# Designing a minibinder for dual specificity protein phosphatase 13B

The target is isoform 4 of mammalian dual specificity protein phosphatase 13B.

Target sequence: MAETSLPELGGEDKATPCPSILELEELLRAGKSSCSRVDEVWPNLFIGDAMDSLQKQDLRRPKIHGAVQASPYQPPTLASLQRLLWVRQAATLNHIDEVWPSLFLGDAYAARDKSKLIQLGITHVVNAAAGKFQVDTGAKFYRGMSLEYYGIEADDNPFFDLSVYFLPVARYIRAALSVPQGRVLVHCAMGVSRSATLVLAFLMICENMTLVEAIQTVQAHRNICPNSGFLRQLQVLDNRLGRETGRF

Starting binder: SEEEEEDQEMFNKLLEQLKSLIKQAKELLDKDNMSAMFLKAQIMELMVQVEFALPEFEELEDFLEFGEENVKEIQKRLIEVDKKLKEEEEQQ

Every structure and effect on binding below is a computed prediction, plausible perhaps, but never measured.

1. The first variant, M37I/F38Y/V48M, sharply reduces predicted binding relative to the starting design. All three positions lie on the binder's second helix: M37 rests against the target's W86 and Q89, F38 against its Q82, L85 and C225, and V48 against its Y109, A189 and M190. The variant has no reliable placement on the target. Added branching, a hydroxyl or a longer side chain could each spoil the fit, but their effects cannot be separated. The starting design remains the current lead.

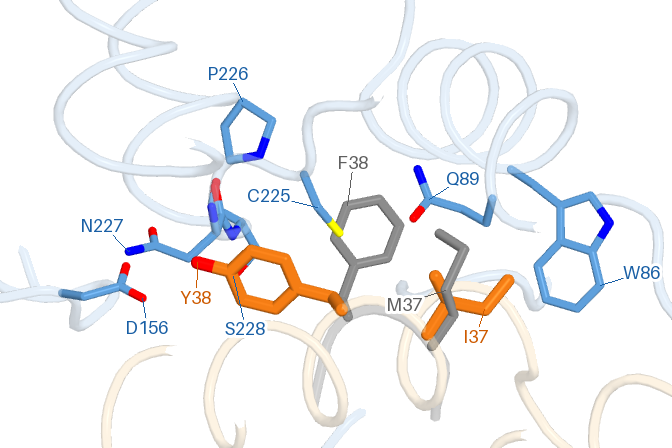
F38Y and M37I are laid onto the earlier pose near target W86, Q89 and C225, with old side chains in gray, new ones in orange and target residues in blue. Each close-up shows one of several predicted models, with close polar atoms joined by dashes; the text follows the consensus of the predictions, so the two can differ.

2. With A41R/A53V, predicted binding is greatly reduced. The binder's small A41, on helix 2, sits against target C225. Arginine there forms a salt bridge with target D156 and a hydrogen bond to the C225 backbone, while binder V53 keeps target F133 but loses Q134. The binder shifts, separating its E6 from target K132 and F133, and its M34 from target R83. Making room for larger side chains may cost more than the new bonds return.

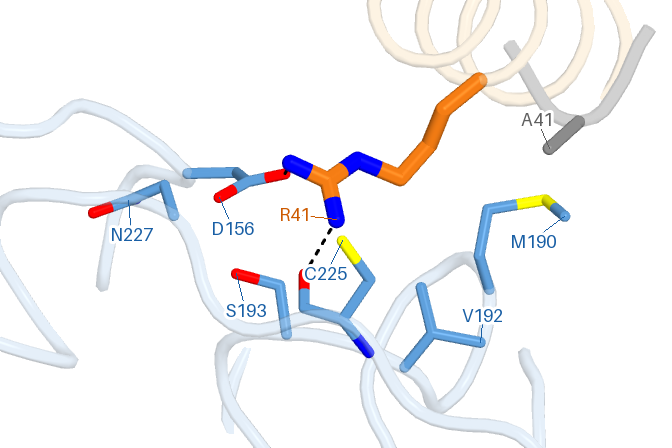
A41R is shown with target D156, M190 and C225.

3. K31I/M34Q/A53V also reduces predicted binding by a wide margin. Binder K31, on helix 1, has no lasting contact, but M34 on helix 2 lies against target Q82, R83 and W86, and A53 meets target F133 and Q134. No dependable pose emerges. Polar glutamine may be a poor replacement for methionine beside a tryptophan ring, although A53V, present in two setbacks now, is also a suspect.

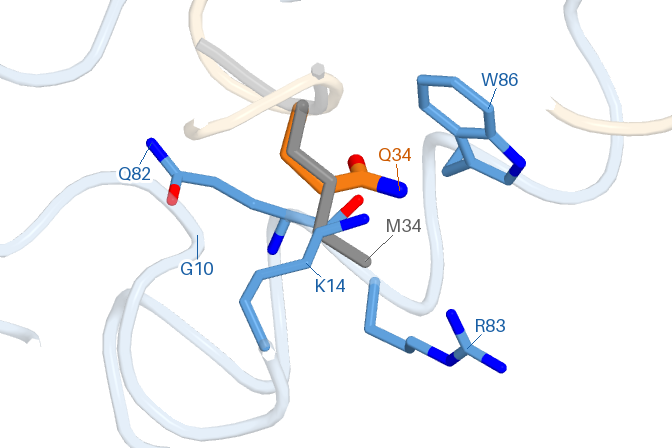
M34Q is laid onto the earlier pose beside target Q82, R83 and W86.

4. Under N33W/F52L, predicted binding falls steeply. In the binder's loop, W33 turns a glancing contact with target W86 into a fuller one, and binder D82 also reaches W86 as the pose shifts. On helix 2, however, F52 spans target A108, Y109 and R112, whereas leucine reaches only A108. The aromatic ring's broad coverage may matter more than the extra contact at W86.

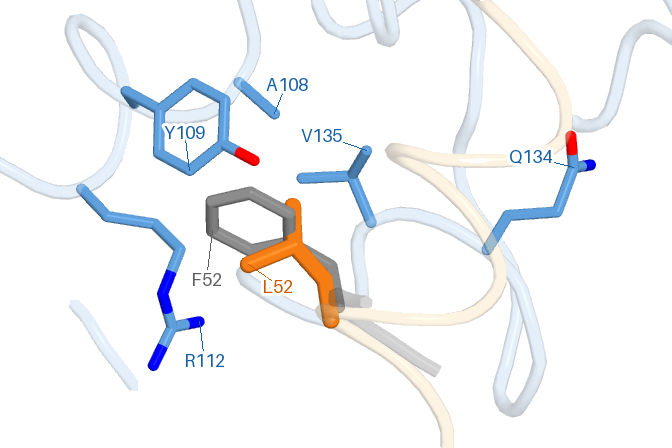
F52L is shown with target A108, Y109 and R112.

5. L54K/Q75F leaves predicted binding much reduced. The binder's loop position 54 still touches target F133 as a lysine. Position 75 on helix 3, which only grazes target Q89 as a glutamine, meets target L24 as a phenylalanine, and the binder adopts a different pose. An exposed aromatic ring may encourage a competing arrangement, or a charged residue may suit F133 less well than leucine does.

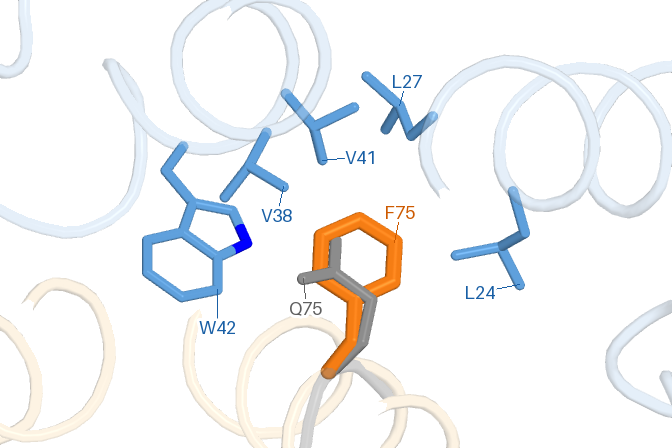
Q75F is shown near target L24, L27 and W42, with the old binder laid onto the new pose.

6. Next is M10V/E45L, and predicted binding is strongly reduced. Binder M10, on helix 1, leans on target F133. Binder E45, on helix 2, forms a salt bridge with target R194, accepts a hydrogen bond from the M190 backbone and touches A189, M190 and V192. Leucine can make neither polar interaction, which plausibly explains why the variant finds no convincing pose, though M10V may contribute.

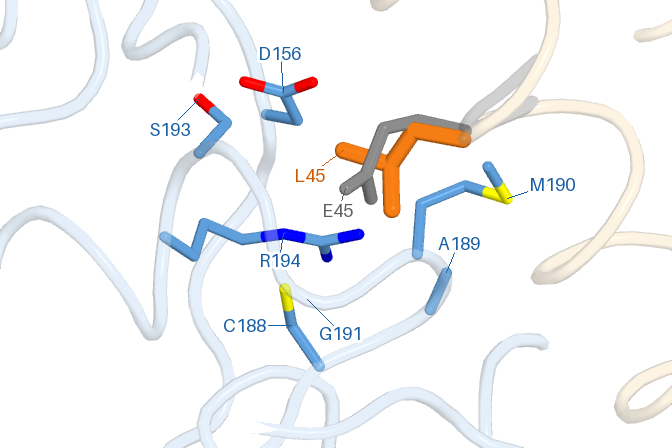
E45L is laid onto the earlier pose among target D156, M190 and R194.

7. D7N/E45D improves predicted binding. The shorter acid at binder position 45 keeps the salt bridge to target R194 and the hydrogen bond to the M190 backbone. In a shifted pose, it gives up target A189 and V192 and lies against D156, still an uncomfortable neighbor of like charge. On helix 1, binder N7 skims target F133 just as D7 does, but without the negative charge. These contacts do not clearly explain the gain or assign it to either edit. Both are carried forward in the current lead.

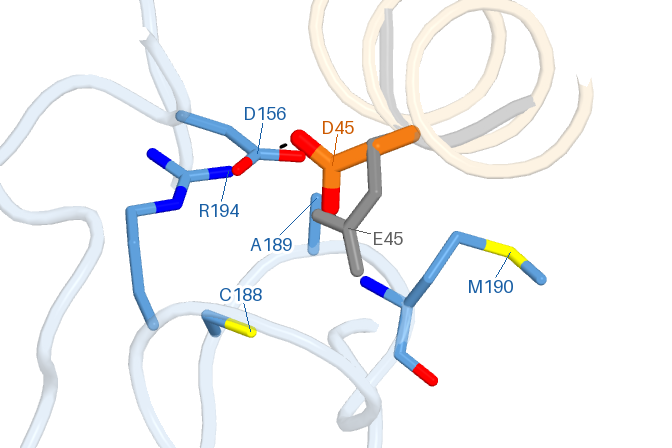
E45D is shown with target D156, M190 and R194, with the old binder laid onto the new pose.

8. Against this new lead, M37F/D45E/Q75M leaves predicted binding essentially unchanged. Binder F37 trades target W86 for C225 while keeping Q89, and binder M75 exchanges a hydrogen bond to the target's Q89 backbone for contact with its I47. The pose shifts, taking binder F38 away from target P226. Glutamate at 45 preserves the bonds to target R194 and M190, so that anchor seems to hold while the other exchanges roughly cancel. None of these edits is kept.

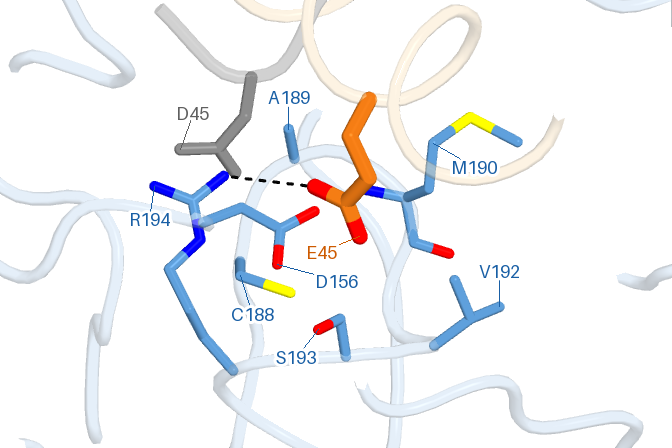
D45E is shown with target M190, V192 and R194.

9. Predicted binding drops a long way with F38D/A53Q. In the current lead, binder F38 nestles among target Q82, L85, C225 and P226, while A53 sits close to target F133 and Q134. The variant cannot be placed with any certainty. Aspartate probably serves the largely nonpolar patch poorly, and glutamine may be too large for position 53, as valine may have been earlier.

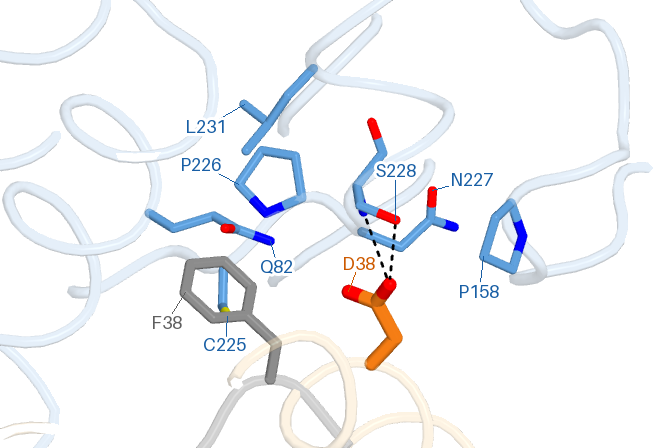
F38D is shown with target Q82, C225, P226 and L231.

10. With M10Q/E27S/K31Q, all on helix 1, predicted binding is improved. Binder Q10 lies against target F133 as methionine did, and positions 27 and 31 make no consistent contact before or after. The differences appear on helix 2: binder M37 gains target Q82 and L85, and Q42 gains target P158, while M34 loses target R83 and F38 loses target L85 and P226. The benefit may come indirectly from how the helices settle, but no single edit can claim it. This variant becomes the current lead.

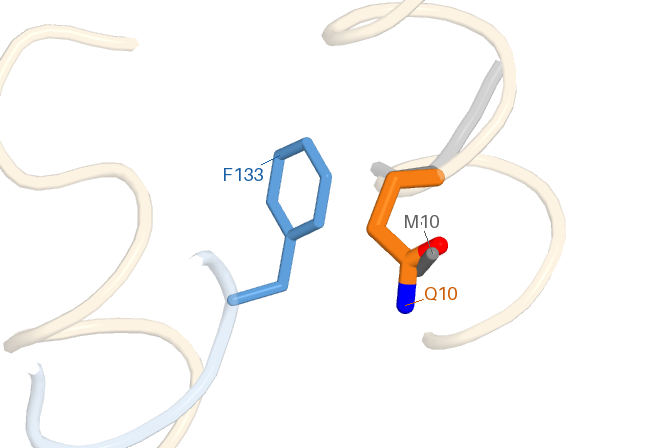
M10Q is shown beside target F133.

11. E6N/Q49E reduces predicted binding. On helix 1, binder E6 forms a salt bridge with target K132 and touches F133, and asparagine does neither. On helix 2, E49 replaces glutamine's hydrogen bond to the target's F133 backbone with one to Q134, and adds a salt bridge to target R194. That arginine already pairs with binder D45, so a second acid may add too little to cover the losses.

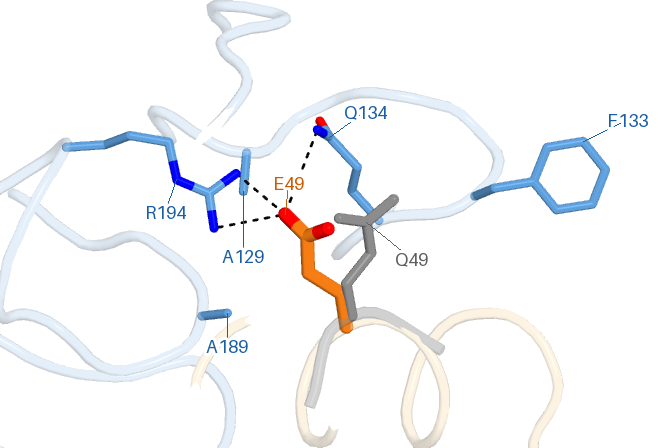
Q49E is shown with target F133, Q134 and R194.

12. After Q10V/I79G, predicted binding is about the same. Binder V10 maintains the contact with target F133, and glycine on helix 3 removes only I79's faint brush with target W86. The pose shifts and binder M34 loses target Q82, at little apparent cost. Valine's acceptability here suggests that E45L was the main problem in variant 6. The current lead keeps Q10 and I79.

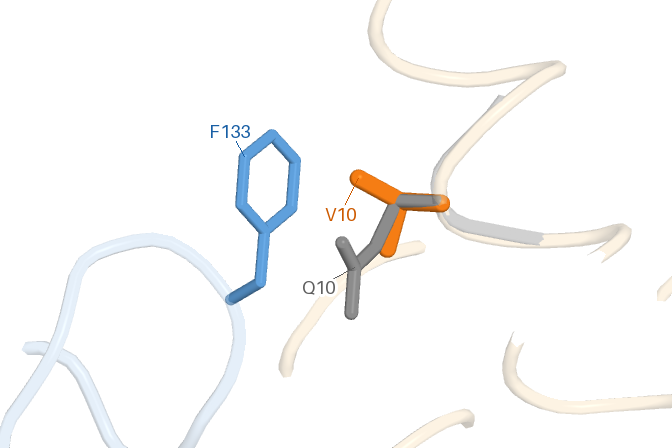
Q10V is shown beside target F133, with the old binder laid onto the new pose.

13. A41Q/L78K/D82R brings a large reduction in predicted binding. In the current lead, L78 and D82 on helix 3 both lie against target W86, with D82 also hydrogen bonding to it, and binder A41 tucks against target C225. The variant yields no trustworthy pose. Two positive side chains may be unwelcome around W86, and glutamine may crowd position 41, echoing the arginine in variant 2.

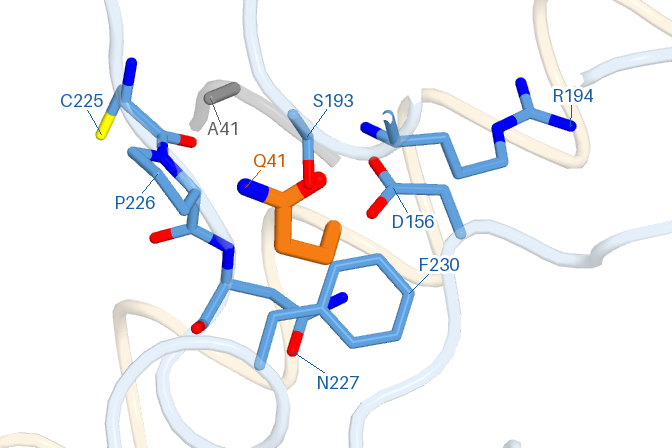
A41Q is laid onto the earlier pose near target D156, C225 and N227.

14. D45E/Q91E leaves predicted binding effectively unchanged. Binder position 91, at the end of helix 3, has no stable contact either way, making this a fairly clean comparison of the acids at 45. Glutamate retains the bonds to target R194 and M190, and adds contact with V192 and a hydrogen bond to the S193 backbone, with no evident benefit. The carboxylate appears to matter more than its reach, which cautions against crediting E45D alone for variant 7. The current lead stays as it is.

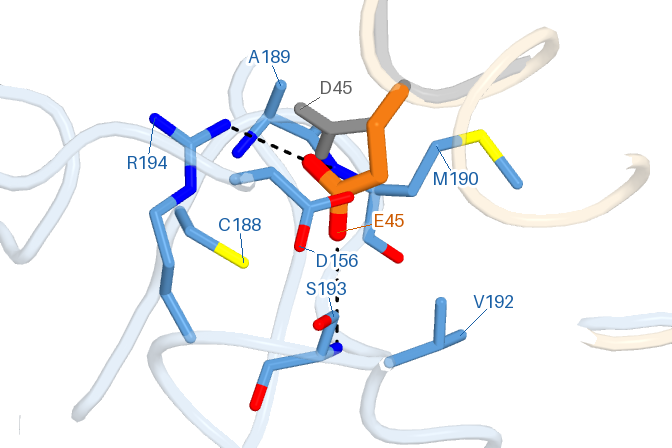
D45E is shown with target M190, V192, S193 and R194.

15. With E51P/L78I, predicted binding is severely reduced. Binder E51 lies against target Y109 and hydrogen bonds to it, while binder L78 touches target W86. No well-defined pose remains. Proline cannot make that hydrogen bond and tends to disrupt helices, here right beside binder F52. It is the likelier cause, although branched isoleucine could also fit less well at W86.

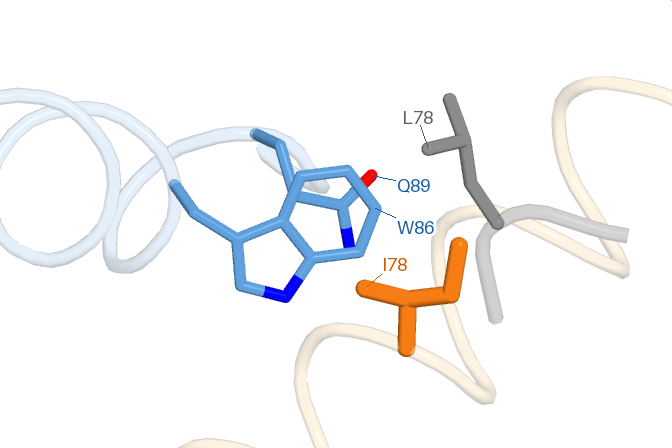
L78I is laid onto the earlier pose beside target W86 and Q89.

16. N7S/Q49K/F52Y greatly reduces predicted binding. Binder S7 loses only a marginal contact with target F133, and Y52 still covers target A108, Y109 and R112. Binder K49 stays against target Q134 but loses the hydrogen bond to the F133 backbone. One helical turn away, binder D45 loses both its hydrogen bond and its packing with target M190. Lysine may disturb this neighboring anchor, though a role for the tyrosine's hydroxyl cannot be excluded.

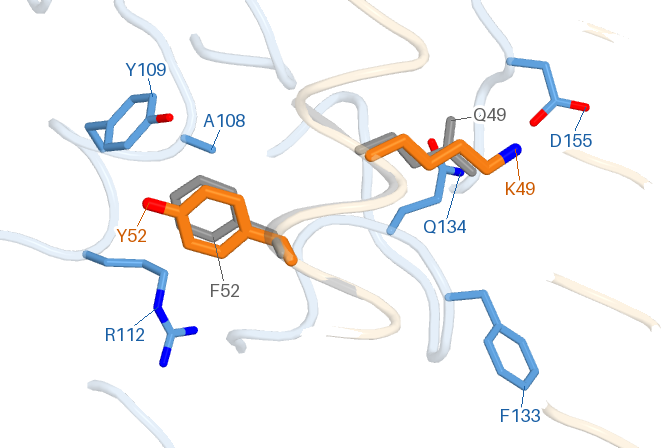
F52Y and Q49K are shown with target Y109, R112, F133 and Q134.

17. For N7F/F38E, predicted binding is reduced. Binder F7 gains contact with target K132 and F133. Position 38 leaves target Q82, C225 and L231 for N227 and S228, where glutamate hydrogen bonds to the serine's backbone and side chain. Binder M34 also loses target Q82, and binder Q42 loses target P158 and N227. The new contacts apparently cannot replace the packing around F38, consistent with the poor showing of an acid there in variant 9. Neither edit is kept.

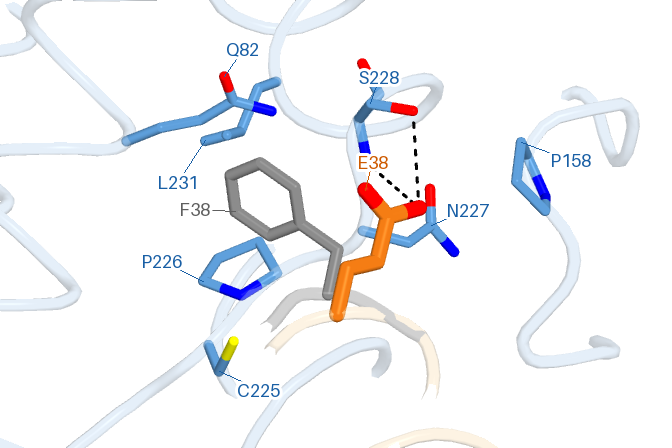
F38E is shown with target C225, N227, S228 and L231.

The best design overall is variant 10, which carries D7N/M10Q/E27S/K31Q/E45D relative to the start. Its predicted binding is greatly improved over the starting design, and its interface is modelled with confidence.

Final binder: SEEEEENQEQFNKLLEQLKSLIKQAKSLLDQDNMSAMFLKAQIMDLMVQVEFALPEFEELEDFLEFGEENVKEIQKRLIEVDKKLKEEEEQQ

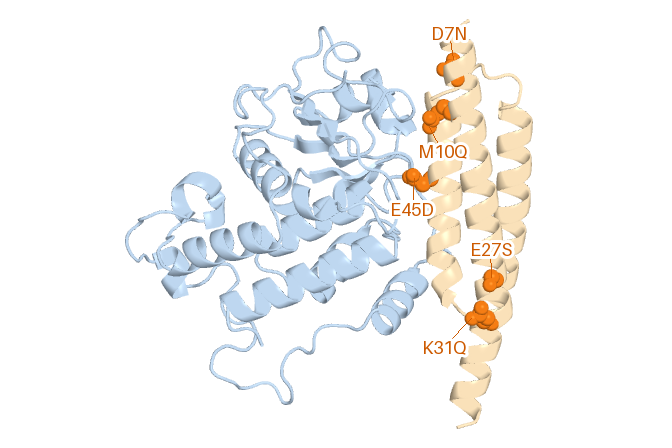
The final complex is shown with the target in pale blue, the binder in pale orange and side chains that differ from the start as orange spheres.

For this target, the predictions favor a binder whose second helix carries most of the interface, anchored by an acid at position 45 that engages target R194 and the M190 backbone. Aspartate and glutamate both serve. Around it, binder M44 and V48 provide nonpolar cover for target M190, while Q42, Q49 and E51 hydrogen bond to the target's D156 backbone, F133 backbone and Y109, respectively. Phenylalanine appears preferred at binder position 38, against target Q82, C225 and L231, and at 52, across target A108, Y109 and R112.

Two aromatic target residues flank this core. Target W86 is surrounded by binder M34, M37, L78 and D82. Target F133 meets binder A53, L54, the fairly tolerant position 10, and E6, which also pairs with target K132.

Because every variant combines edits, advice on single positions remains an inference. The predictions favor keeping binder positions 41 and 53 small, and avoiding an acid at 38, a nonpolar residue at 45, a charge at 49, proline within helix 2 and positive charges beside target W86. They also favor preserving existing contacts over adding a salt bridge or hydrogen bond at their expense.